Designing an antibody against a bacterial fibronectin type III domain

An arginine on one strand marks this site on a fibronectin type III domain protein from Lentzea atacamensis. The site also includes a strand bearing a glutamate and a loop presenting lysine, arginine and phenylalanine. Every structure and binding outcome here is computed, not measured.

Target: MTDRPCVVAVERTEDTLTVVWSYPDADAFNVQWWEERGRPRKGVEVAARRYTVRDAEPHRTYGFSVEACQKRFLGRSTCTPWYSVVVPAVRSLPGRGFADAGHP

Starting antibody Fv: VH: EVQLVQSGAEVKKPGESLKISCKGSGYKFTYYTIGWVRQMPGKGLEWMGIIYTDDGDTRYSPSFQGQVTISADKSISTAYLQWSSLKASDTAMYYCARADPQVLVPGFDIWGQGTMVTVSS VL: DIQMTQSPSTLSASVGDRVTITCRASQSIYNYLAWYQQRPGKAPKLLIYKASELQSGVPSRFSGSGSGTEFTLTISSLQPDDFATYYCQHFNAPKLYSTFGQGTKVEIK

The predicted pose of the binder on its target:
């Protein structure tokens, strides 16, 4: 049991990043992600306990954060602290062979 | 460019069947739902239903459940709206539009140009 | 079912006017609401999502506000291209259905 969502699965493909989490009772979740050395992107609000970042670059490491929120009839939503994970790149950066090739 | 291109206008008689199409291009078709919206002459917009283009799952407005069939063929990035037996009251403009199924409040951000369907004796 | 009622049904205005259109829900829909513009003979165009978020490419004279049961679309200074019909739409993401308001026609005075 936790005071915030718990990431239970992360999957990367060539061009996507999918994160799955668990949390007992929430009306919605806010998610946000960013590239290593990049600025955080504007977040999105989702109903499911999963989200797929599309057009993810295979050479980039990503941060991903999720919080669970309860919608209130009056006033602002109340949300948990963020839970964050780091998702490593799936491929080496281009040019590794270039740097390793040396000079004849 | 992201776009939805609908099939051309139709003139039909009551009792005939019809299948109109909506082809998506410029984006990955299976990433978005396709919704259908009816607009009767001089009237407002009516949400008819949506299809999840990746697995073919559908949801209908209660007003349209059993009245039409929404389907898709993801191999050609095309969604369909179909009647087995048209009525004169089906005369309307029909729009398709896409929405992101992952977000909580998915606006229809891209719309087709519309297909006018006229049903008369 | 949640019913959406727009007011007014029709409104006459001049270029430069500040225009306000209201959408009321029969029960709370939080901020699960979008606004669309439909010019005569054209497909609808998304203006606002999540009650107040401006869609990319939409002029800043358009703004949305409200939450719960009452929502407004405001055009700060009406332009010739803004004579159109405007629709609100609510979303029920958990039940996967949506409905539109009946529309508000903005006409030249």
């Amino acid at each position: 049991m936790t005071d915030r969502p718990c990431v239970v699965a992360v999957e990367r493909t060539e061009d996507t990043l999918t994160v799955v989490w668990s949390y007992p009772d929430a009306d919605a979740f806010n998610v946000q992600w960013w590239e290593e050395r990049g600025r955080p992107r504007k977040g999105v609000e989702v109903a499911a306990r999963r989200y797929t970042v599309r057009d993810a670059e295979p050479h980039r490491t990503y941060g991903f954060s999720v919080e669970a929120c309860q919608k209130r009839f009056l006033g602002r939503s109340t949300c948990t602290p963020w839970y964050s994970v780091v998702v490593p790149a799936v491929r080496s950066l281009p040019g590794r062979g270039f740097a390793d090739a040396g000079h004849p | 460019e992201v776009q939805l291109v609908q099939s051309g206008a139709e003139v039909k008689k009551p009792g005939e069947s019809l299948k109109i199409s909506c082809k998506g291009s410029g984006y990955k078709f299976t990433y978005y739902t396709i919704g259908w919206v009816r607009q009767m002459p001089g009237k407002g917009l009516e949400w008819m239903g949506i299809i999840y283009t990746d697995d073919g799952d559908t949801r209908y407005s209660p007003s349209f459940q059993g009245q039409v069939t929404i389907s898709a063929d993801k191999s050609i990035s095309t969604a369909y709206l179909q009647w087995s037996s048209l009525k004169a009251s089906d005369t309307a403009m029909y729009y398709c539009a896409r929405a992101d199924p992952q977000v909580l409040v998915p606006g229809f951000d891209i719309w087709g140009q519309g297909t006018m369907v006229t049903v008369s004796s | 079912d949640i019913q959406m009622t727009q007011s007014p049904s029709t409104l006459s205005a001049s270029v430069g006017d500040r225009v306000t259109i209201t959408c009321r829900a029969s029960q709370s829909i939080y901020n699960y609401l979008a606004w669309y513009q439909q010019r005569p003979g054209k497909a609808p165009k998304l203006l606002i999502y999540k009650a107040s978020e401006l869609q990319s490419g939409v002029p800043s004279r358009f703004s949305g506000s409200g939450s719960g049961t009452e929502f407004t679309l405001t055009i700060s200074s009406l332009q010739p291209d803004d004579f159109a019909t405007y629709y609100c739409q609510h979303f029920n993401a958990p039940k996967l259905y949506s409905t539109f308001g009946q529309g508000t026609k903005v006409e030249i005075k």

H: and L: mark the antibody's heavy and light chains, each numbered sequentially, and unprefixed residues belong to the target. Each candidate is made from and compared with the template, the best design so far.

Glutamate in place of H:Gln102, glutamine in place of L:Tyr30 and tryptophan in place of L:Tyr32: good idea or bad? Bad; predicted binding drops sharply, with no reliable pose. In the template, H:Gln102 of CDR-H3 rests against Tyr51 and Thr52 and hydrogen-bonds to the Thr52 backbone, while both CDR-L1 tyrosines flank Lys71. Disturbing either patch could be responsible.

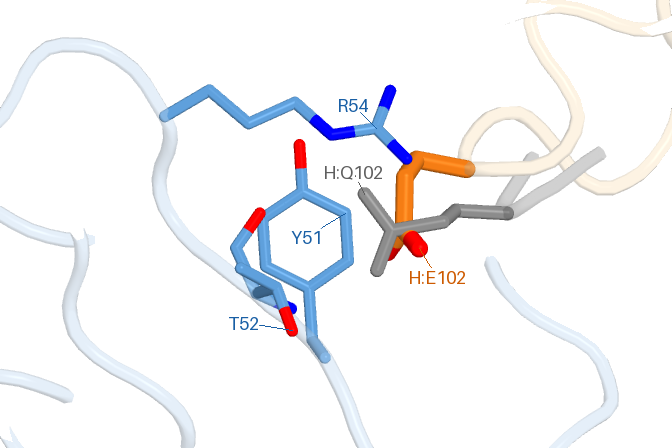
Glutamate in place of H:Gln102, overlaid on the template pose near Tyr51, Thr52 and Arg54, with the old side chain gray, the new one orange and target residues blue. The close-ups each come from a single predicted structure, whose polar contacts are dashed; some don't hold up in repeat predictions, and the text doesn't count them.

With aspartate in place of H:Tyr31, glycine in place of H:Gln102 and histidine in place of H:Leu104, is the complex more or less stable? Far less stable, by prediction, and its arrangement is uncertain. H:Tyr31 normally touches Arg54, while H:Leu104 covers Glu45, Val46 and Ala47. Removing the glutamine side chain and making the leucine position polar may undermine CDR-H3.

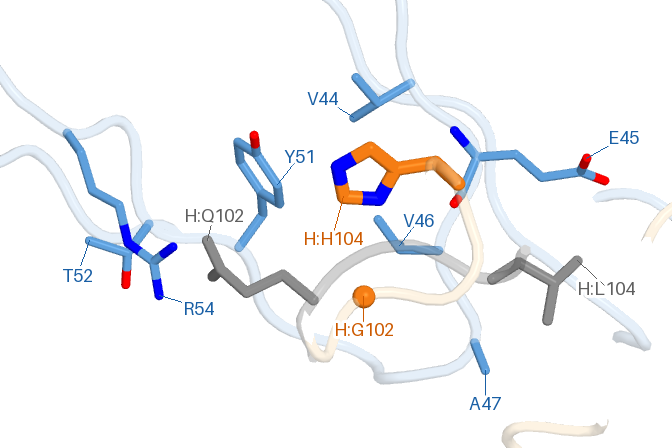
Histidine at H:104 and glycine at H:102, overlaid on the template pose beside Val44 to Ala47, Tyr51, Thr52 and Arg54.

Gain, loss or no change from aspartate in place of H:Tyr31 alone? A predicted gain. This CDR-H1 position keeps its backbone hydrogen bond and close fit with Arg54 and adds a salt bridge to it. The new charge pairing apparently outweighs the loss of a bridge between H:Lys28 and Asp15. This candidate becomes the template.

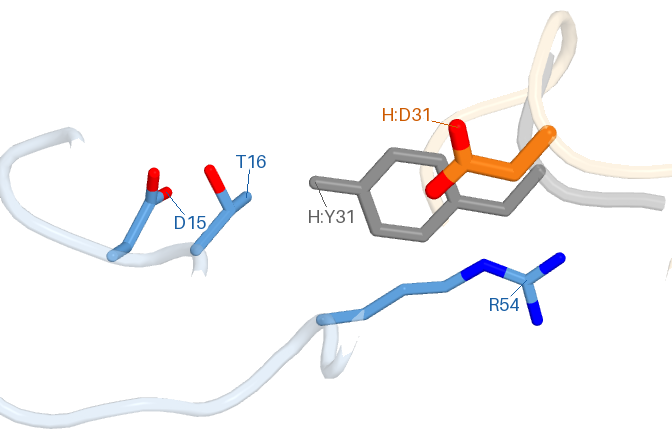
Aspartate in place of H:Tyr31, with Asp15, Thr16 and Arg54.

Given proline in place of both H:Val103 and L:Tyr32, would the binder hold on more firmly? No, much less firmly in the model, which finds no dependable pose. The valine lies against Val44 and the tyrosine against Lys71. Proline restricts the backbone and may distort either loop.

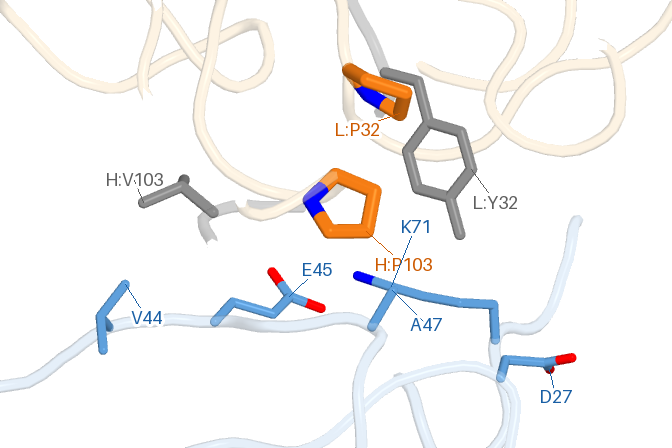
Prolines at H:103 and L:32, overlaid on the template pose near Val44, Glu45 and Lys71.

Claim: glutamate in place of H:Pro101, isoleucine in place of L:Ala93 and lysine in place of L:Pro94 make a better binder. Agree or disagree? Disagree; predicted binding is far worse and the placement uncertain. H:Pro101 only grazes Arg54, and the two CDR-L3 residues have no lasting target contact. Contacts explain little, though losing proline could loosen a loop.

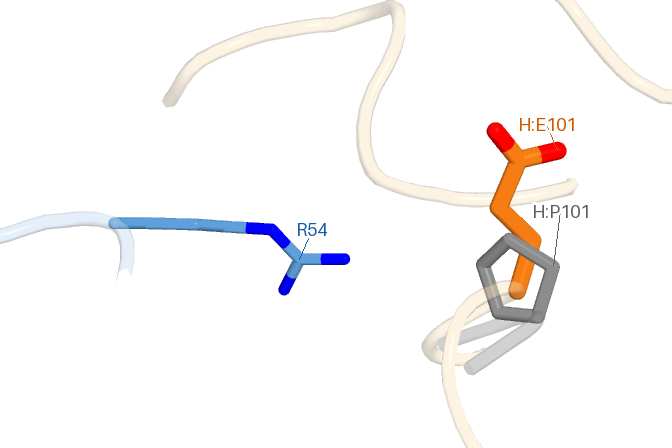
Glutamate in place of H:Pro101, overlaid on the template pose near Arg54.

Are lysine in place of H:Pro106 and aspartate in place of L:Asn31 a good idea? No; predicted affinity falls steeply. L:31 trades a hydrogen bond to Lys71 for a salt bridge, though it sits near the like-charged Glu45, and L:Tyr30 gains contact with Arg72. Neither residue at H:106 steadily touches the target, so any harm there may come through the shape of CDR-H3.

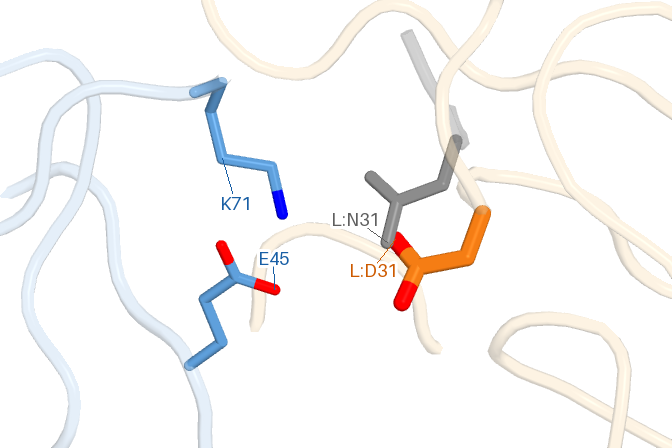
Aspartate in place of L:Asn31, with Glu45 and Lys71.

If glycine in place of H:Asp54, aspartate in place of L:Asn31 and lysine in place of L:Leu96 go in, is the complex more or less stable? More stable, as computed. L:Asp31 again bridges to Lys71 near Glu45, and L:Tyr30 again reaches Arg72. The other two positions stay clear of the target, leaving their share unknown. The contrast casts suspicion on the previous candidate's H:Lys106. All three mutations enter the template.

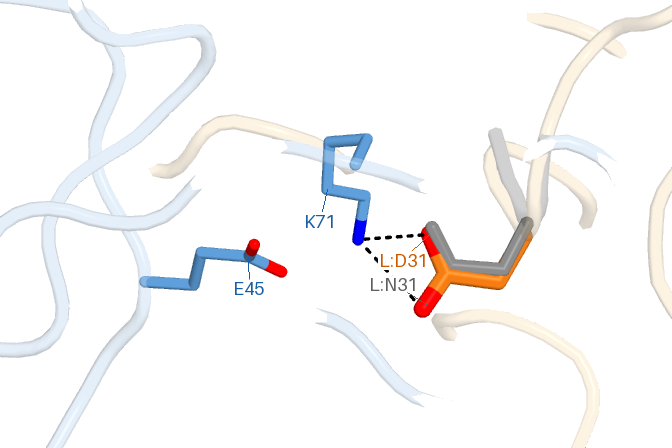
Aspartate in place of L:Asn31 in this candidate, beside Glu45 and Lys71.

Gain, loss or no change from lysine in place of L:Pro94? Essentially no predicted change. Neither side chain holds a target contact, and the template keeps its proline. This tolerance suggests that the earlier loss involving L:Lys94 came from its companion mutations.

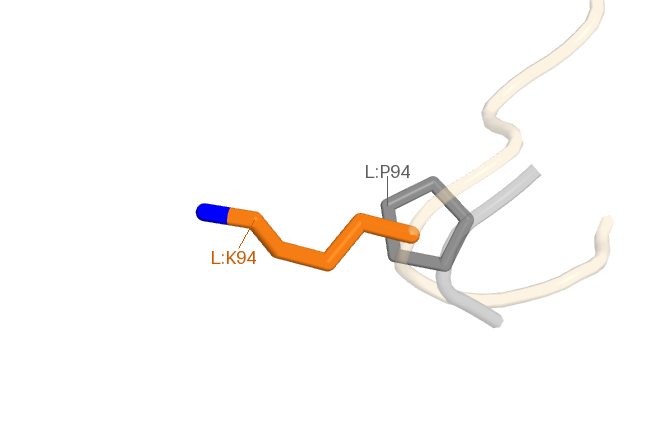
Lysine in place of L:Pro94, with no target residue close enough to draw.

Would glycine in place of L:Asp31 give a firmer hold? No, the modelled hold is weaker. The Lys71 salt bridge disappears, along with the contact between L:Tyr30 and Arg72. The aspartate seems worth its proximity to Glu45, and it stays.

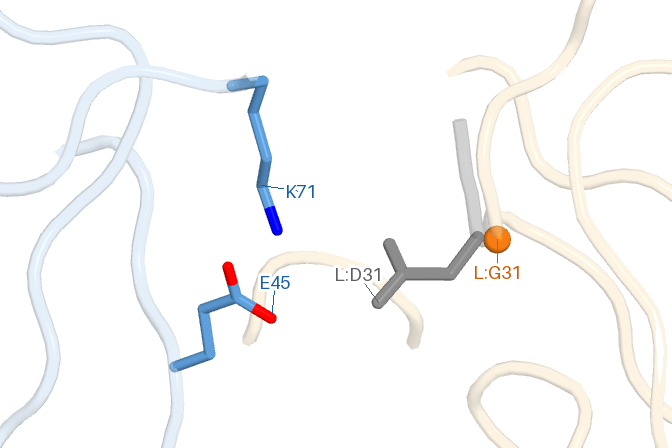
Glycine in place of L:Asp31, with Glu45 and Lys71.

Claim: tryptophan in place of H:Leu104 improves on the template. Agree or disagree? Disagree; it is predicted to bind far worse. Like leucine, it makes a backbone-to-backbone hydrogen bond with Glu45 and touches Glu45, Val46 and Ala47. These unchanged contacts do not explain the loss, but the large, rigid ring may fit less comfortably.

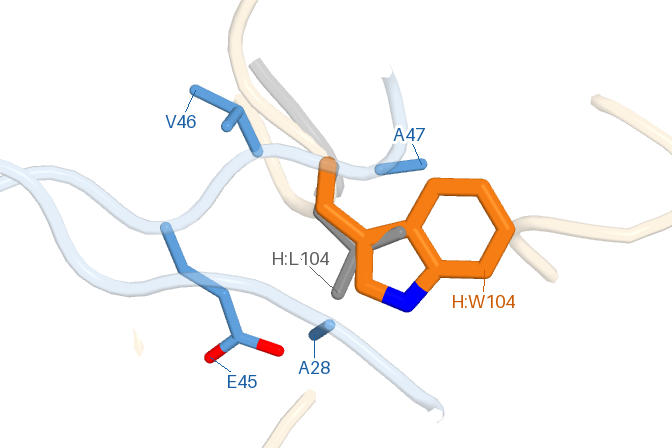
Tryptophan in place of H:Leu104, with Ala28, Glu45, Val46 and Ala47.

Good idea or bad: glutamate in place of H:Tyr32, tryptophan in place of L:Tyr30 and isoleucine in place of L:Asp31? Bad; computed binding falls heavily and no trustworthy pose emerges. In the template, H:Tyr32 leans on Arg54 and L:Tyr30 on Lys71 and Arg72. Isoleucine cannot make the Lys71 salt bridge, which probably contributes to the loss.

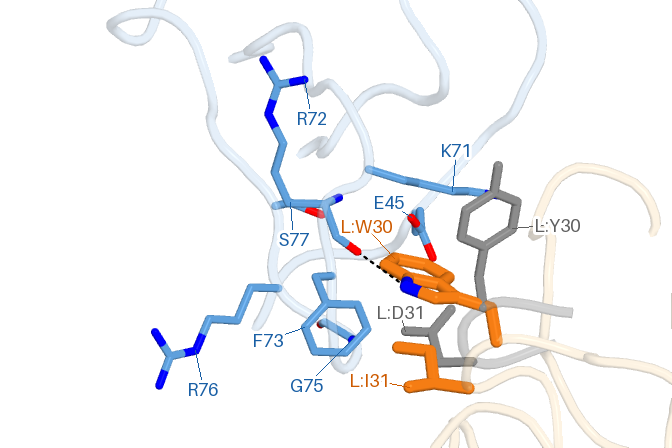
Tryptophan at L:30 and isoleucine at L:31, with Glu45, Lys71, Arg72 and Phe73.

Is the complex more or less stable with asparagine in place of both H:Tyr32 and H:Asp100, and arginine in place of H:Gln102? Much less stable, by prediction, with the docking unresolved. Arg54 stands to lose an aromatic neighbor and its salt bridge to H:Asp100. The arginine also replaces the residue bonded to Thr52 and adds positive charge nearby. Any of these could hurt.

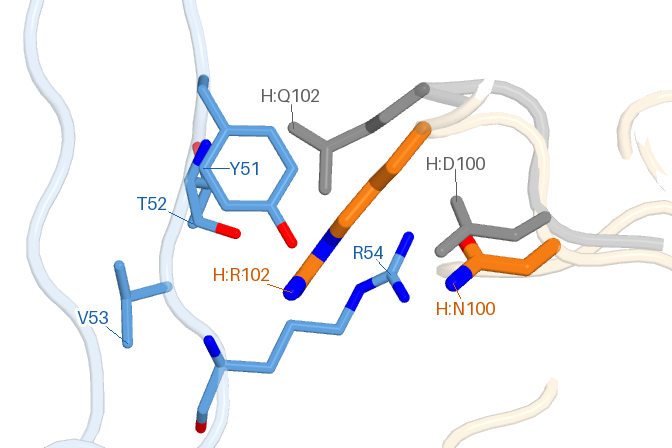
Arginine at H:102 and asparagine at H:100, overlaid on the template pose beside Tyr51 to Arg54.

Gain, loss or no change from glutamate in place of H:Asp100 and alanine in place of L:Ser28? A large predicted loss, without a credible pose. Glutamate preserves the charge but is longer, so the Arg54 bridge may depend on exact reach. The serine's contact with Phe73 could also matter.

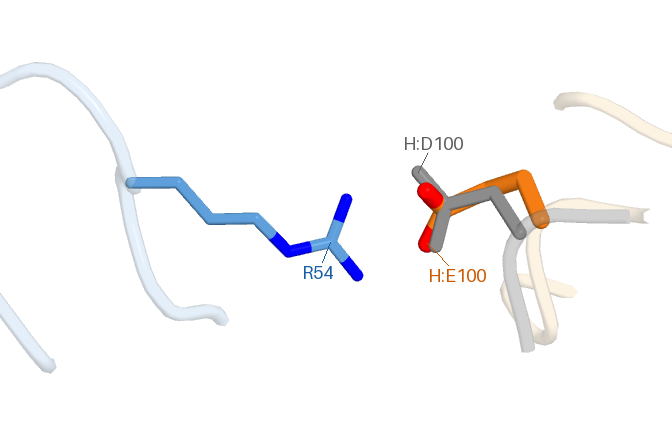
Glutamate in place of H:Asp100, overlaid on the template pose near Arg54.

Would phenylalanine in place of H:Leu104, tryptophan in place of L:Tyr30 and leucine in place of L:Lys50 tighten the hold? No, the expected hold is far weaker. Phenylalanine keeps the old contacts and adds Ala28. L:Leu50 in CDR-L2 touches Val44 and Glu45 but forfeits the Glu45 salt bridge, while L:Tyr32 now meets Glu45. L:Trp30 retains Lys71 but loses Arg72, and L:Ser28 leaves Phe73. The added packing apparently cannot make up for these losses.

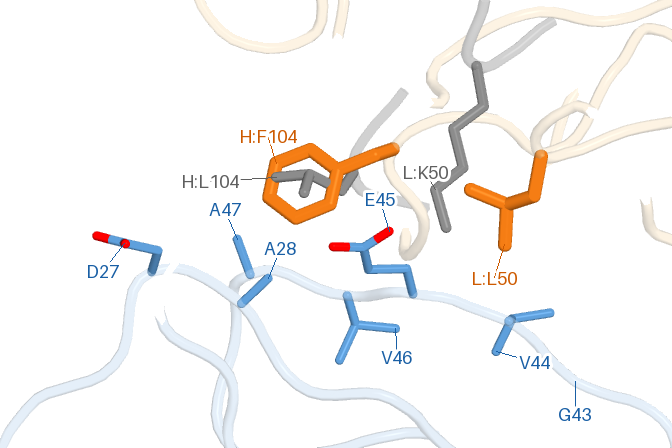
Phenylalanine at H:104 and leucine at L:50, with Ala28 and Val44 to Ala47.

Claim: leucine in place of H:Asp100 and lysine in place of H:Leu104 yield a better binder. Agree or disagree? Disagree; modelled binding is much poorer and the pose doubtful. Leucine cannot pair with the charge of Arg54, and lysine brings a charge to the position covering Val46 and Ala47. Both look like chemical mismatches.

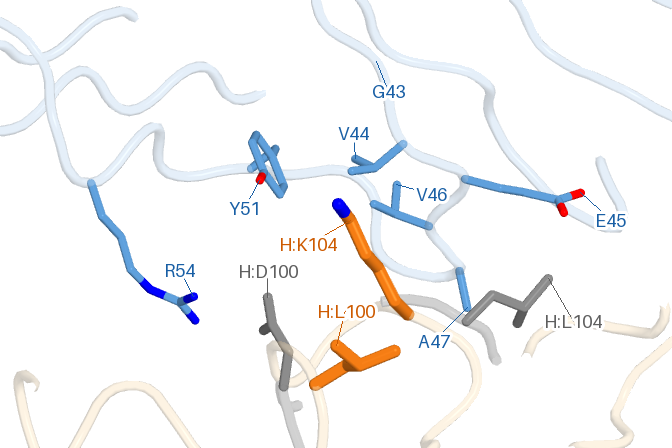
Lysine at H:104 and leucine at H:100, overlaid on the template pose near Val44 to Ala47 and Arg54.

Tyrosine in place of H:Thr33, aspartate in place of H:Pro101 and isoleucine in place of L:Ala93: good idea or bad? Bad; predicted affinity drops steeply. H:Asp101 forms a salt bridge with Arg54, but the pose shifts and H:Asp31 loses its backbone hydrogen bond to that arginine. The other two positions make no stable target contact before or after. Added bulk or the missing proline may disturb the fit.

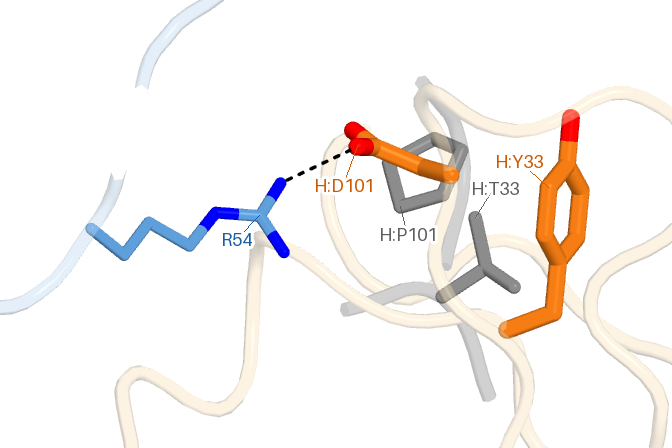
Aspartate at H:101 and tyrosine at H:33, with Arg54.

With isoleucine in place of L:Ala93 and serine in place of L:Lys95, is the complex more or less stable? More stable, in the prediction. Neither position steadily touches the target before or after, but L:Pro94 between them now settles against Ala47. A reshaped CDR-L3 is a plausible cause, though neither mutation can be credited alone. Both are kept.

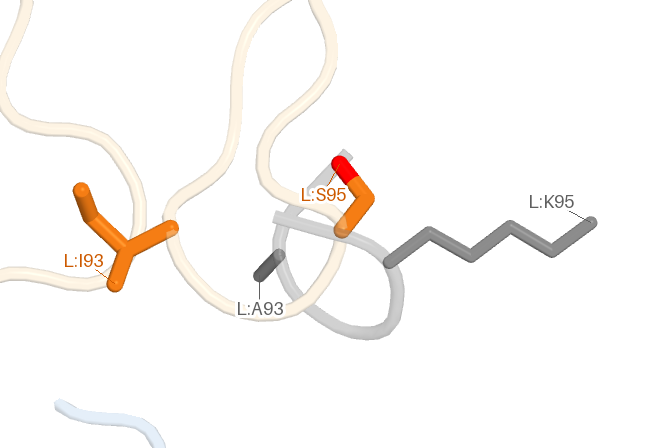
Isoleucine at L:93 and serine at L:95, with no target residue close enough to draw.

This candidate is the best overall, with a confidently modelled interface and far better predicted binding than the start. It carries H:Asp31, H:Gly54, L:Asp31, L:Ile93, L:Ser95 and L:Lys96.

Final design: VH: EVQLVQSGAEVKKPGESLKISCKGSGYKFTDYTIGWVRQMPGKGLEWMGIIYTGDGDTRYSPSFQGQVTISADKSISTAYLQWSSLKASDTAMYYCARADPQVLVPGFDIWGQGTMVTVSS VL: DIQMTQSPSTLSASVGDRVTITCRASQSIYDYLAWYQQRPGKAPKLLIYKASELQSGVPSRFSGSGSGTEFTLTISSLQPDDFATYYCQHFNIPSKYSTFGQGTKVEIK

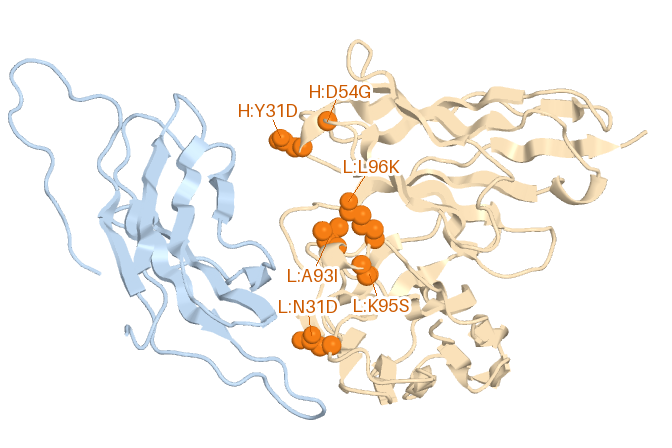
The whole final complex, with the target pale blue, the binder pale orange and side chains that differ from the start as orange spheres.

The predictions favor a binder that complements three target charges: aspartates at H:31 and H:100 for Arg54, aspartate at L:31 for Lys71, and lysine at L:50 for Glu45. Tyrosines accompany these pairs, H:32 at Arg54 and L:30 and L:32 at Lys71, with L:Tyr30 also reaching Arg72 and joining L:Ser28 at Phe73. Along the strands, the favored design uses glutamine at H:102 for Tyr51 and Thr52, and modest aliphatic side chains at H:103 and H:104 for Val44 to Val46. L:Pro94 covers Ala47.

The clearest things to avoid, by prediction, are tryptophan at H:104 and stripping away the L:31 side chain. Every candidate that alters CDR-H3 fares far worse, although most carry other mutations too, so the predictions favor preserving that loop, prolines included, and refining the loops around it.